# A minibinder against a helix of an NAD(P)H-binding protein

A phenylalanine stood out from one helix of the target, an NAD(P)H-binding protein from Actinomycetota. Leucines, valines and a glycine lined the same helix, with lysine and arginine at the edges. The starting binder, a three-helix protein of 66 residues, lay across this surface. All structures and all changes in binding were computed, and none was checked by experiment.

Target sequence: MRIALLGGTGRTGRQLIRVLLDRGHELNALVRTPAKIRPDLERVNMIVGVSDSPQALNDLLKDADIVISALGPDKKDPTLQSRTAAVLIPAMNRHGIVRFIGVSGEGVDLPGDRKNLVAKVVTFGIQRLAGPMVQDKFREYELFRVSDLDWTLVRPPRLKDTKATGKITHDAHHATGSSSITRADLAVFIADLIEDPDYVQQAPFVAGI

Starting binder: MKLSELEKMVADFREDIAEARENDGENGIKEVKEAVEFLLEEFEGGDDKDSKDAVKFLRELLKLLQ

Predicted starting complex, target first:
Amino acid sequence: MRIALLGGTGRTGRQLIRVLLDRGHELNALVRTPAKIRPDLERVNMIVGVSDSPQALNDLLKDADIVISALGPDKKDPTLQSRTAAVLIPAMNRHGIVRFIGVSGEGVDLPGDRKNLVAKVVTFGIQRLAGPMVQDKFREYELFRVSDLDWTLVRPPRLKDTKATGKITHDAHHATGSSSITRADLAVFIADLIEDPDYVQQAPFVAGI
Amino acid sequence: MKLSELEKMVADFREDIAEARENDGENGIKEVKEAVEFLLEEFEGGDDKDSKDAVKFLRELLKLLQ
């Protein structure tokens, strides 16, 4: 598939690029500047721009089959996620692209959630350390919820840079598992969702075991 | 945060902690204790009211997890 990728130069995005390229996908990646690690980007069609630019998103979506976002929160720009969604959703409609997979967070509370004790503690911490960004992730969810897109917003806890474990748990509404997940394991889970409709229009929790 | 809100939050977690101990013993709370300890480190450097309130709450939880 040809994948339109946001946040590809971030720590999660770099893991996604490796996994997606290893699976034989082609990438259009939105970057503010090219990364210094050239092997990952030599096989990638780079679009230079910011995530809330209609022109950059139009170029990013050209010939794309699916959109994936690993766009991370930015303390200096706490409305980034919702502003990006507000421009991206209409652009996806104009290009006839219906599938979106993005990274939200365990700190976002949705109706029907059931959290184990570990997830409740993690939620408490995230909401107090990153409150404005959690609210922005909730606004992002609201924009996708009222759209007609086949969206999935994955809700991981703390992200770690250690090696993949291959041991994760996930569910649409039940937060179980540990207080963390590796970025490598998260990238594999996101890549698996490309061909798996299990979480269309849902926001699954995902965590290490 | 008002004292009554702190007391309610602690009470809700006390029930959850007791249930986890009953079901899984000390293994059922090991990951919770580690998460609380990690969050205490993240908040201890803060001078603001939210950080101080978080530390106060997390220390009460740690007592329950002993």

Below, residues numbered up to 66 belong to the binder, and all higher numbers belong to the target. Each step was made from, and compared with, the baseline, meaning the best design so far.

## The second helix and its neighbours

Step 1 changed phenylalanine 38 to asparagine, removing a ring that lay against the target's Arg158. The prediction was essentially unchanged, and the starting design remained the baseline. Asn38 made no lasting contact, which suggested that the ring had contributed little at this edge.

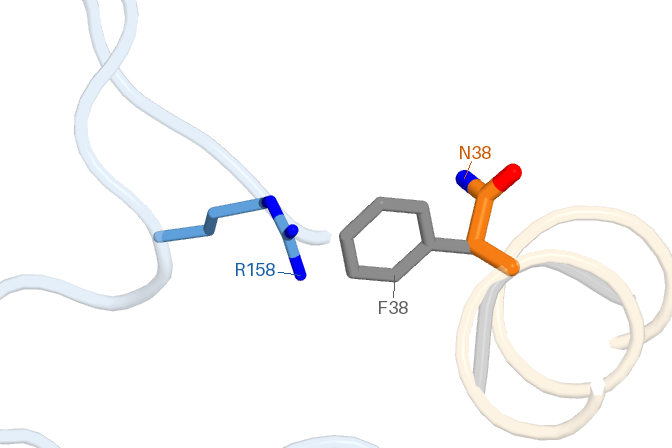
Phenylalanine 38 to asparagine beside Arg158, with the old side chain gray, the new one orange and target residues blue. Only one of the repeated predictions is pictured each time, with dashes for its possible hydrogen bonds; the discussion ignores those that don't recur across predictions.

Step 2 changed alanine 35 to leucine, phenylalanine 57 to leucine and leucine 58 to tryptophan. Ala35 had grazed Val121 and Ser179, while the other two met Phe124. The variant came out behind in the prediction. Leu35 pressed against both its neighbours, Leu57 kept Phe124, and Trp58 reached Phe124 and Gly125. However, Leu39 and Glu42 lost their target contacts, so the added bulk may have pushed the second helix away.

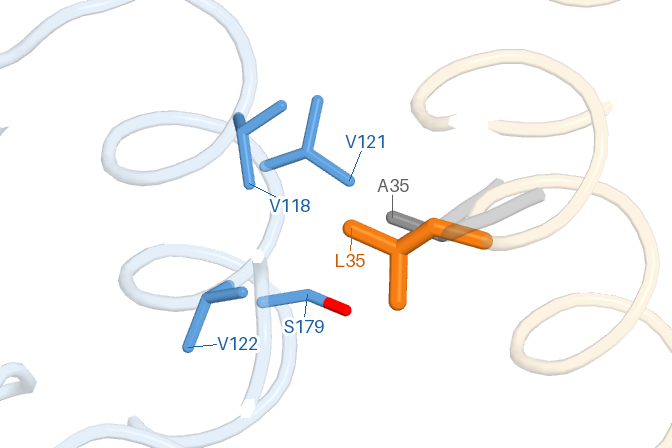
Alanine 35 to leucine, with Val118, Val121, Val122 and Ser179.

In step 3, the mutations were leucine 39 to proline, phenylalanine 43 to glutamate and leucine 61 to isoleucine. Leu39 had covered Val121 and Gly125, Phe43 had covered Gly125, Arg128 and Leu129, and Leu61 had brushed Val121. By the model, this design was far less likely to bind, and it could not be placed reliably. Proline disrupts helices and glutamate is a poor partner for a nonpolar surface, so either could have been responsible.

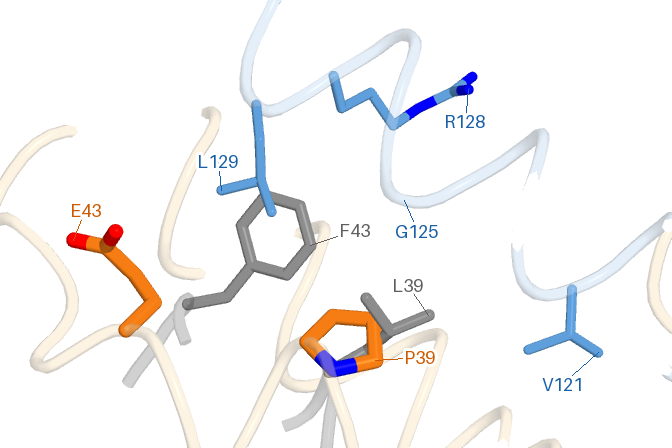
Leucine 39 to proline and phenylalanine 43 to glutamate, laid onto the earlier pose beside Val121, Gly125, Arg128 and Leu129.

Step 4 combined methionine 9 to proline, glutamate 31 to aspartate, leucine 39 to methionine and phenylalanine 43 to methionine. Besides the two residues covering Gly125, this altered Met9, which touched Phe124, and Glu31, which met Val118 and Ser178 and hydrogen-bonded to Ser179. The predicted effect was negative. Met39 added Val122, but Pro9 left Phe124, Met43 missed Arg128, and the shorter Asp31 lost the hydrogen bonds. Val36, Glu42 and Ala54 also disengaged, so the cost was probably spread widely.

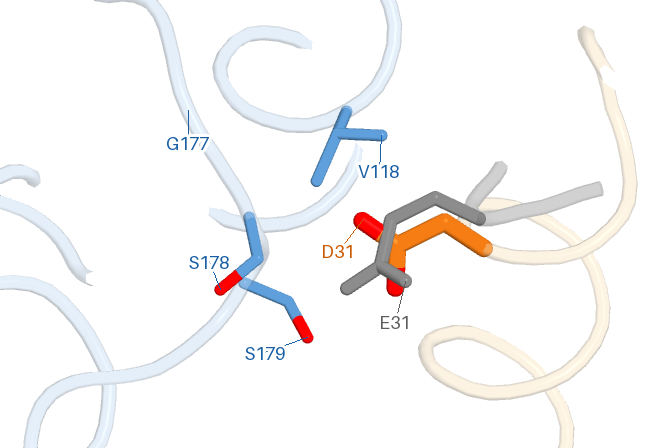
Glutamate 31 to aspartate, with Val118, Ser178 and Ser179.

Step 5 changed phenylalanine 13 to asparagine, alanine 35 to leucine and phenylalanine 43 to tyrosine. Phe13 had rested on Leu117, Lys120 and Val121, Ala35 near Val121, and Phe43 over Gly125. The result was a much poorer predicted binder, with no dependable placement. Losing the broad nonpolar face of Phe13 was one plausible cause.

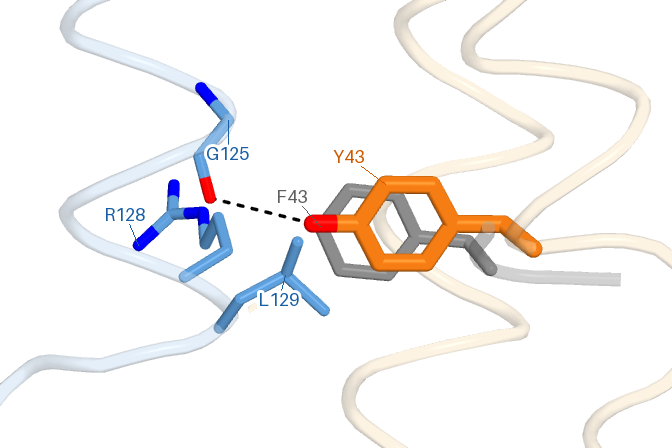
Phenylalanine 43 to tyrosine, with Gly125, Arg128 and Leu129.

Step 6 introduced glutamate 31 to threonine, phenylalanine 38 to glutamate and leucine 39 to isoleucine, at the contacts with Ser179, Arg158 and Gly125, respectively. It was inferior by the score. Glu38 formed a salt bridge with Arg158 and a hydrogen bond with Ser179, while Asp50 and Asp53 paired with Arg128. Yet Thr31 only skimmed Val118, Ile39 traded Gly125 for Val122, and Glu42 left Leu129. Exposed salt bridges compete with water, which may be why they did not offset these losses.

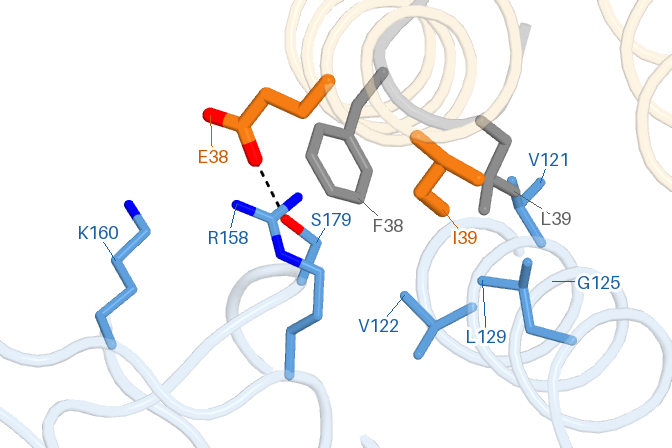
Leucine 39 to isoleucine and phenylalanine 38 to glutamate, with Val121, Val122, Gly125, Arg158 and Ser179.

## The Leu117 and Leu129 ends of the target helix

Step 7 changed phenylalanine 13 to alanine, aspartate 16 to tryptophan and glutamate 31 to aspartate. Phe13 and Asp16 had both touched Leu117, Asp16 had a salt bridge with Lys120, and Glu31 bonded to Ser179. The design fell behind in the prediction. Trp16 lay against Leu117 and Lys120, but Ala13 reached nothing and Asp31 only brushed Val118. The new ring apparently could not make up for the lost ring and polar bonds.

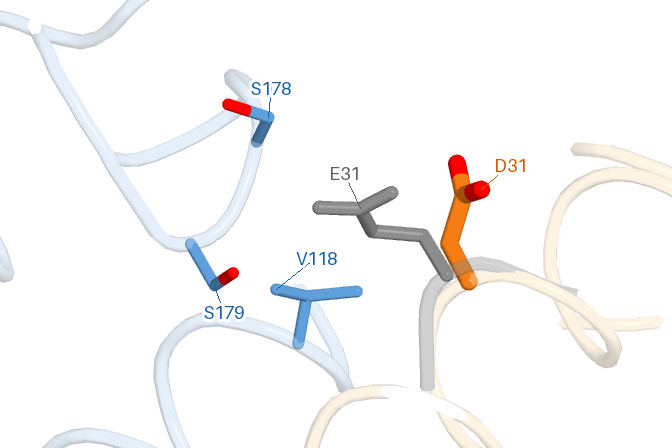
Glutamate 31 to aspartate, shown against Val118, Ser178 and Ser179.

Step 8 brought aspartate 16 to glutamate, valine 36 to serine, phenylalanine 38 to tyrosine and phenylalanine 43 to tyrosine. Their main partners had been Lys120, Val121, Arg158 and Gly125, in that order. The model judged binding much less likely and settled on no clear arrangement. The cause was unresolved, although Ser36 gave up nonpolar surface and Tyr43 recurred from step 5.

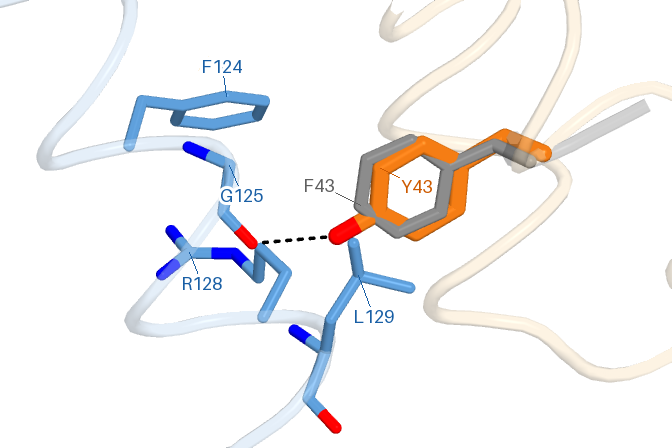
Phenylalanine 43 to tyrosine, with Phe124, Gly125, Arg128 and Leu129.

Step 9 changed phenylalanine 13 to asparagine, alanine 20 to leucine, glutamate 31 to aspartate and phenylalanine 43 to asparagine. The two rings had covered opposite ends of the target helix, Ala20 had grazed Leu117, and Glu31 had held Ser179. The predicted effect was strongly negative, and the binder's position became uncertain. Replacing both rings with small polar groups probably removed too much buried surface.

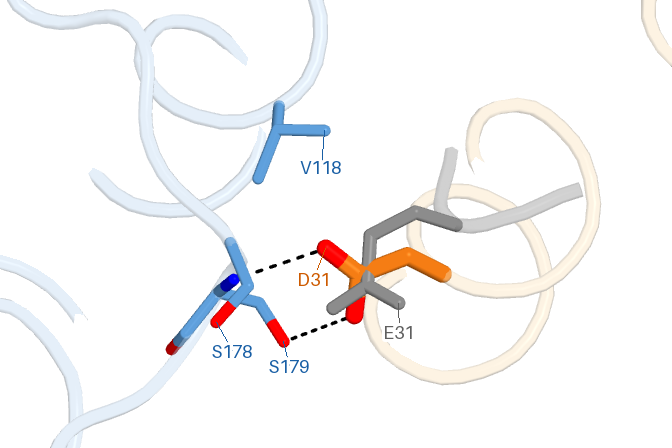
Glutamate 31 to aspartate, near Val118, Ser178 and Ser179.

In step 10 came valine 36 to serine, glutamate 42 to valine, phenylalanine 43 to methionine and alanine 54 to threonine. Val36 had touched Val121, Glu42 and Phe43 had shared Leu129, and Ala54 had met Phe124. This made a poorer predicted binder. Val42 kept Leu129 and Thr54 added Arg128, but Ser36 scarcely reached Val121, Met43 retained only Leu129, and Leu58 left Phe124. Thinner coverage of the helix was the likely cost.

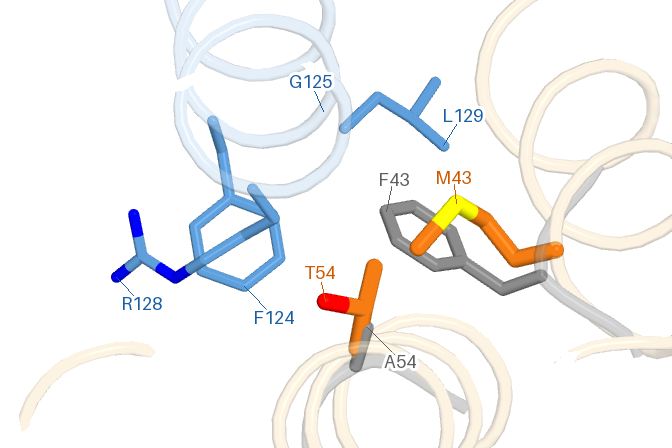
Phenylalanine 43 to methionine and alanine 54 to threonine, with Phe124, Gly125, Arg128 and Leu129.

Step 11 changed only aspartate 16 to valine, at the contact with Leu117 and the salt bridge with Lys120. The variant came out far behind in the prediction and lacked a trustworthy docked structure. The lost charge may have mattered, but the Trp16 variant had still docked without it, and the Glu16 variant had failed to dock with it. Valine's branched shape, which suits helices poorly, may also have contributed.

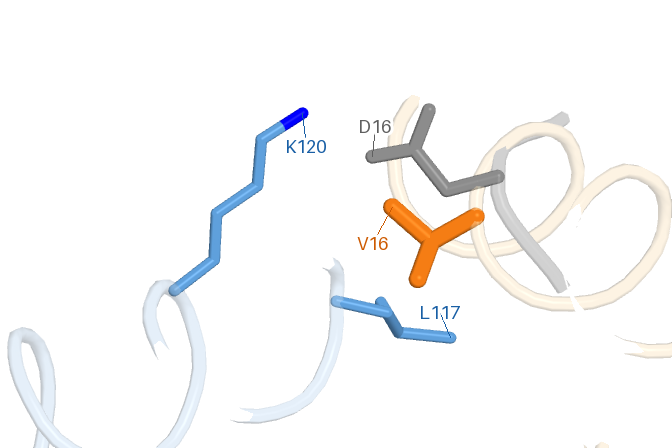
Aspartate 16 to valine, laid onto the earlier pose beside Leu117 and Lys120.

Step 12 changed glycine 46 to arginine, at a loop position with no regular target contact. By the model, the design was more likely to bind, and it became the baseline. Arg46 lay against Leu129. Arginine has a long hydrocarbon stem, which probably extended the cover over this leucine while leaving the charged tip in water.

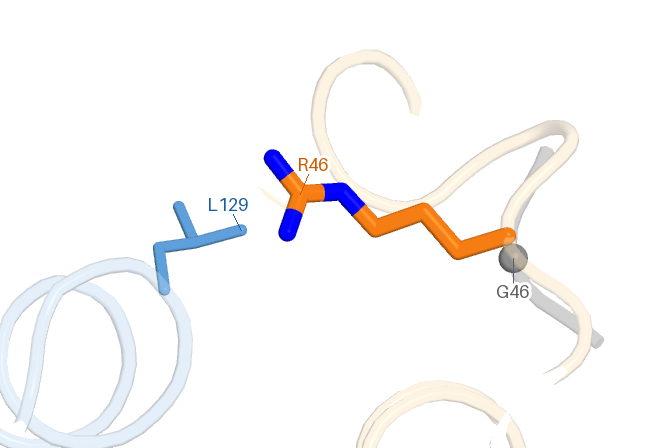
Glycine 46 to arginine, with Leu129.

## Around Phe124, Gly125 and the valines

Step 13 changed methionine 9 to tryptophan, valine 32 to tryptophan and alanine 54 to isoleucine. Met9 and Ala54 had flanked Phe124, and Val32 had touched Leu117 and Val118. The variant was greatly inferior by the score, with no convincing fit to the target. Three larger side chains in already occupied spaces probably caused crowding.

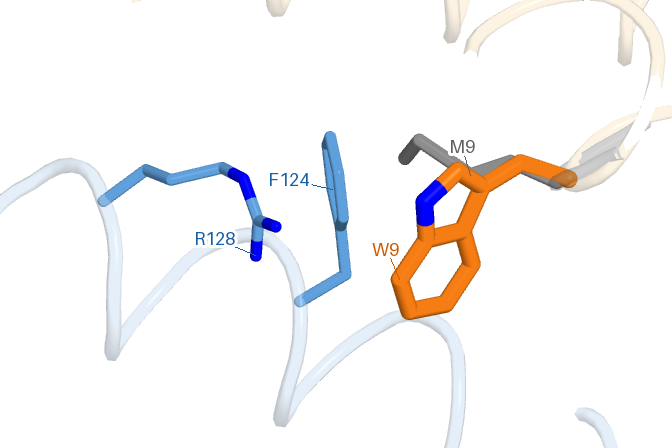
Methionine 9 to tryptophan, laid onto the earlier pose beside Phe124 and Arg128.

Step 14 changed phenylalanine 13 to tyrosine, phenylalanine 38 to tyrosine and leucine 39 to tyrosine. Phe13 had met Leu117, Lys120 and Val121, Phe38 had met Arg158, and Leu39 had met Val121 and Gly125. The design came out ahead in the prediction, and all three mutations joined the baseline. Tyr13 gave up Val121 but hydrogen-bonded to the backbone of Lys120. Tyr38 kept Arg158, Tyr39 spanned Val122, Gly125 and Leu129, and Ala35 now rested on Val121. Glycine leaves a flat opening on a helix that may suit a ring, although no tyrosine was tested alone.

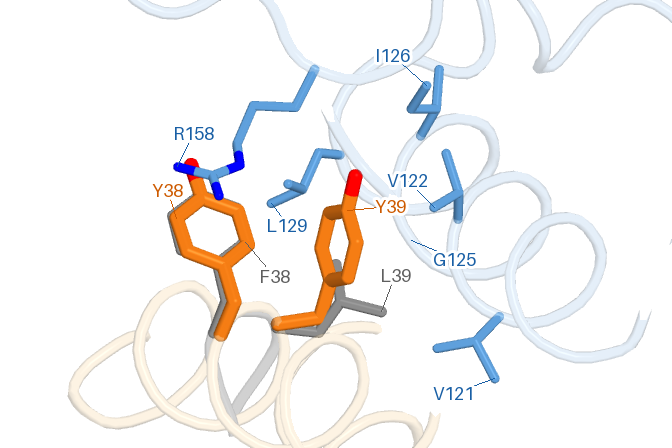
Leucine 39 to tyrosine and phenylalanine 38 to tyrosine, with Val121, Val122, Gly125, Leu129 and Arg158.

Step 15 combined glutamate 22 to lysine, glycine 28 to leucine, valine 32 to alanine and glycine 45 to glutamate. Of these, only Val32 had a persistent contact, by then with Leu117 alone. The predicted effect was positive, and all four were carried forward. Leu28 covered Leu117 and Val118, Ala32 kept Leu117, and Asp16 shifted from Leu117 toward Lys120. Lys22 and Glu45 stayed clear of the target. Wider nonpolar coverage may have helped, as may replacing two helical glycines, but these effects were not separated.

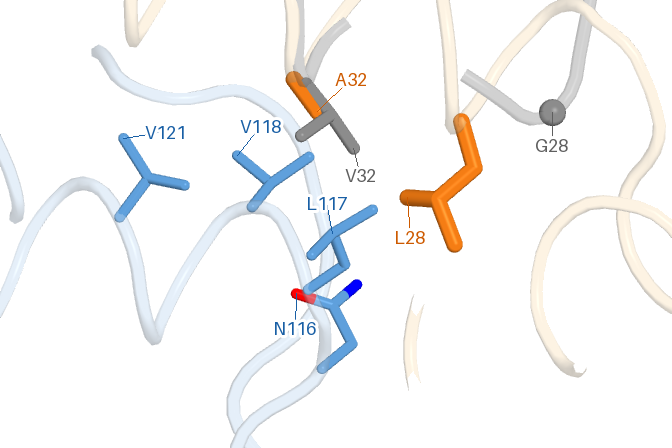
Valine 32 to alanine and glycine 28 to leucine, with Asn116, Leu117, Val118 and Val121.

Step 16 changed methionine 9 to leucine, aspartate 12 to glutamate and alanine 54 to serine. Met9 and Ala54 had touched Phe124, while Asp12 had no regular partner. The variant was level with the baseline in the prediction and was not kept. Leu9 and Ser54 preserved the Phe124 contacts, and Glu12 remained free. Ser54 and Asp50 gained hydrogen bonds to Arg128, which seemed to add little.

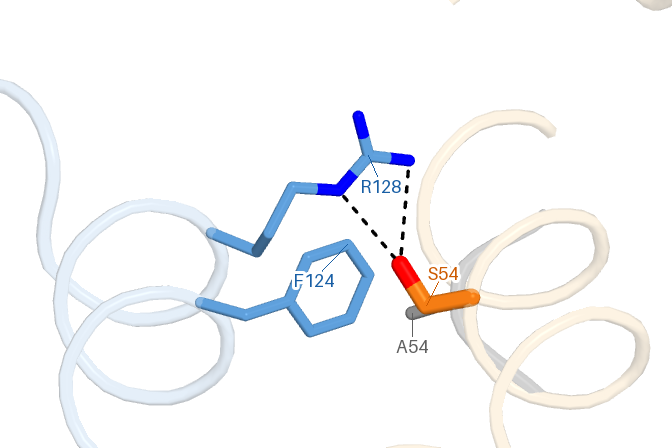
Alanine 54 to serine, with Phe124 and Arg128.

Step 17 changed glutamate 31 to aspartate, tyrosine 39 to arginine, phenylalanine 43 to tryptophan and phenylalanine 57 to methionine. Glu31 by then touched only Ser178, Tyr39 and Phe43 shared Gly125 and Leu129, and Phe57 met Phe124. This was a far poorer predicted binder, for which no reliable complex emerged. A charge over the nonpolar patch, beside a bulkier ring, may have spoiled the fit.

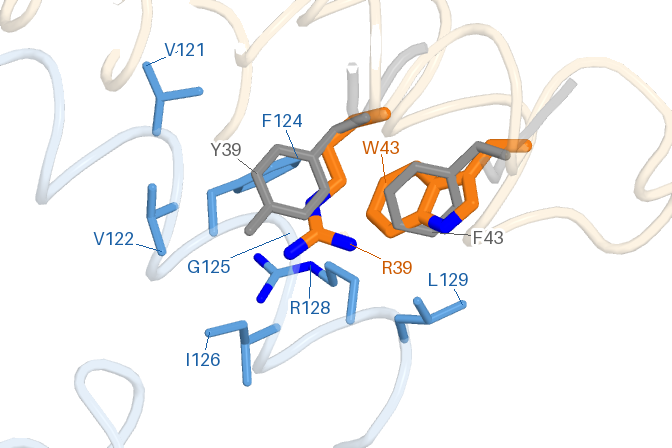
Tyrosine 39 to arginine and phenylalanine 43 to tryptophan, with Val122, Phe124, Gly125, Arg128 and Leu129.

Step 18 changed alanine 20 to serine, tyrosine 38 to phenylalanine and arginine 46 to valine. Ala20 had no stable contact, Tyr38 lay on Arg158, and Arg46 touched Leu129 while sitting near the similarly charged Lys75. The model found it less likely to bind. Ser20 grazed Leu117 and Phe38 kept Arg158, but Val46 no longer reached the target. Together with step 12, this suggested that the reach of Arg46 outweighed any repulsion from Lys75.

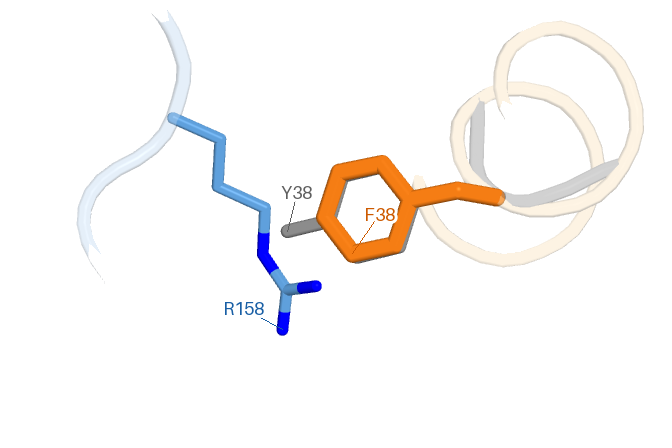
Tyrosine 38 to phenylalanine, with Arg158.

## What the target wanted from a binder

The best design was the one from step 15, carrying the mutations of steps 12, 14 and 15. It was a far better predicted binder than the start, with a confidently modelled interface.

Final binder: MKLSELEKMVADYREDIAEARKNDGENLIKEAKEAVEYYLEEFEERDDKDSKDAVKFLRELLKLLQ

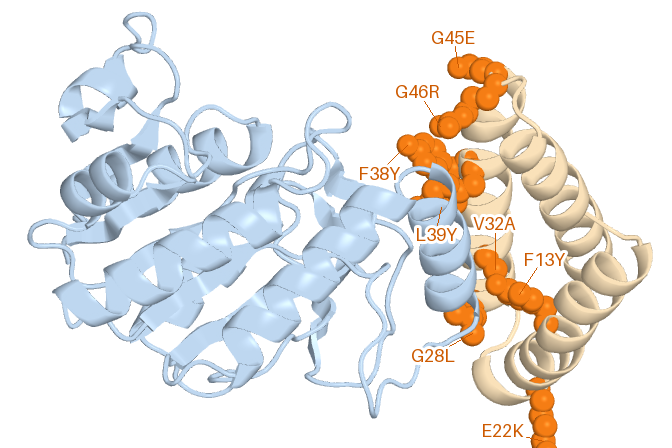
The final complex, with the target pale blue, the binder pale orange and the side chains that differ from the start as orange spheres.

The predictions favored continuous, mostly nonpolar cover of the target helix from Leu117 to Leu129. At the Leu117 end, they favored a ring at binder position 13, leucine at 28 paired with alanine at 32, and aspartate at 16 facing Lys120. Ala35 and Val36 supplied compact contacts with Val121. The target's Phe124 sat among Met9, Ala54, Phe57 and Leu58, where leucine at 9 and serine at 54 were tolerated together. Over Gly125 and Leu129, the favored residues were Tyr39 and Phe43, extended by Arg46. Position 38 appeared more permissive.

The predictions disfavored valine at 16, the only loss traced to a single mutation. Every variant that replaced Phe43 or Glu31, or removed the ring at 13, also fell behind, though always alongside other mutations. The same held for helical prolines, charges at 39 or 43, and extra bulk around Val121 and Phe124. New polar bonds to Arg128 or Arg158 came with no predicted gain, so the computed results favored covering the nonpolar surface first.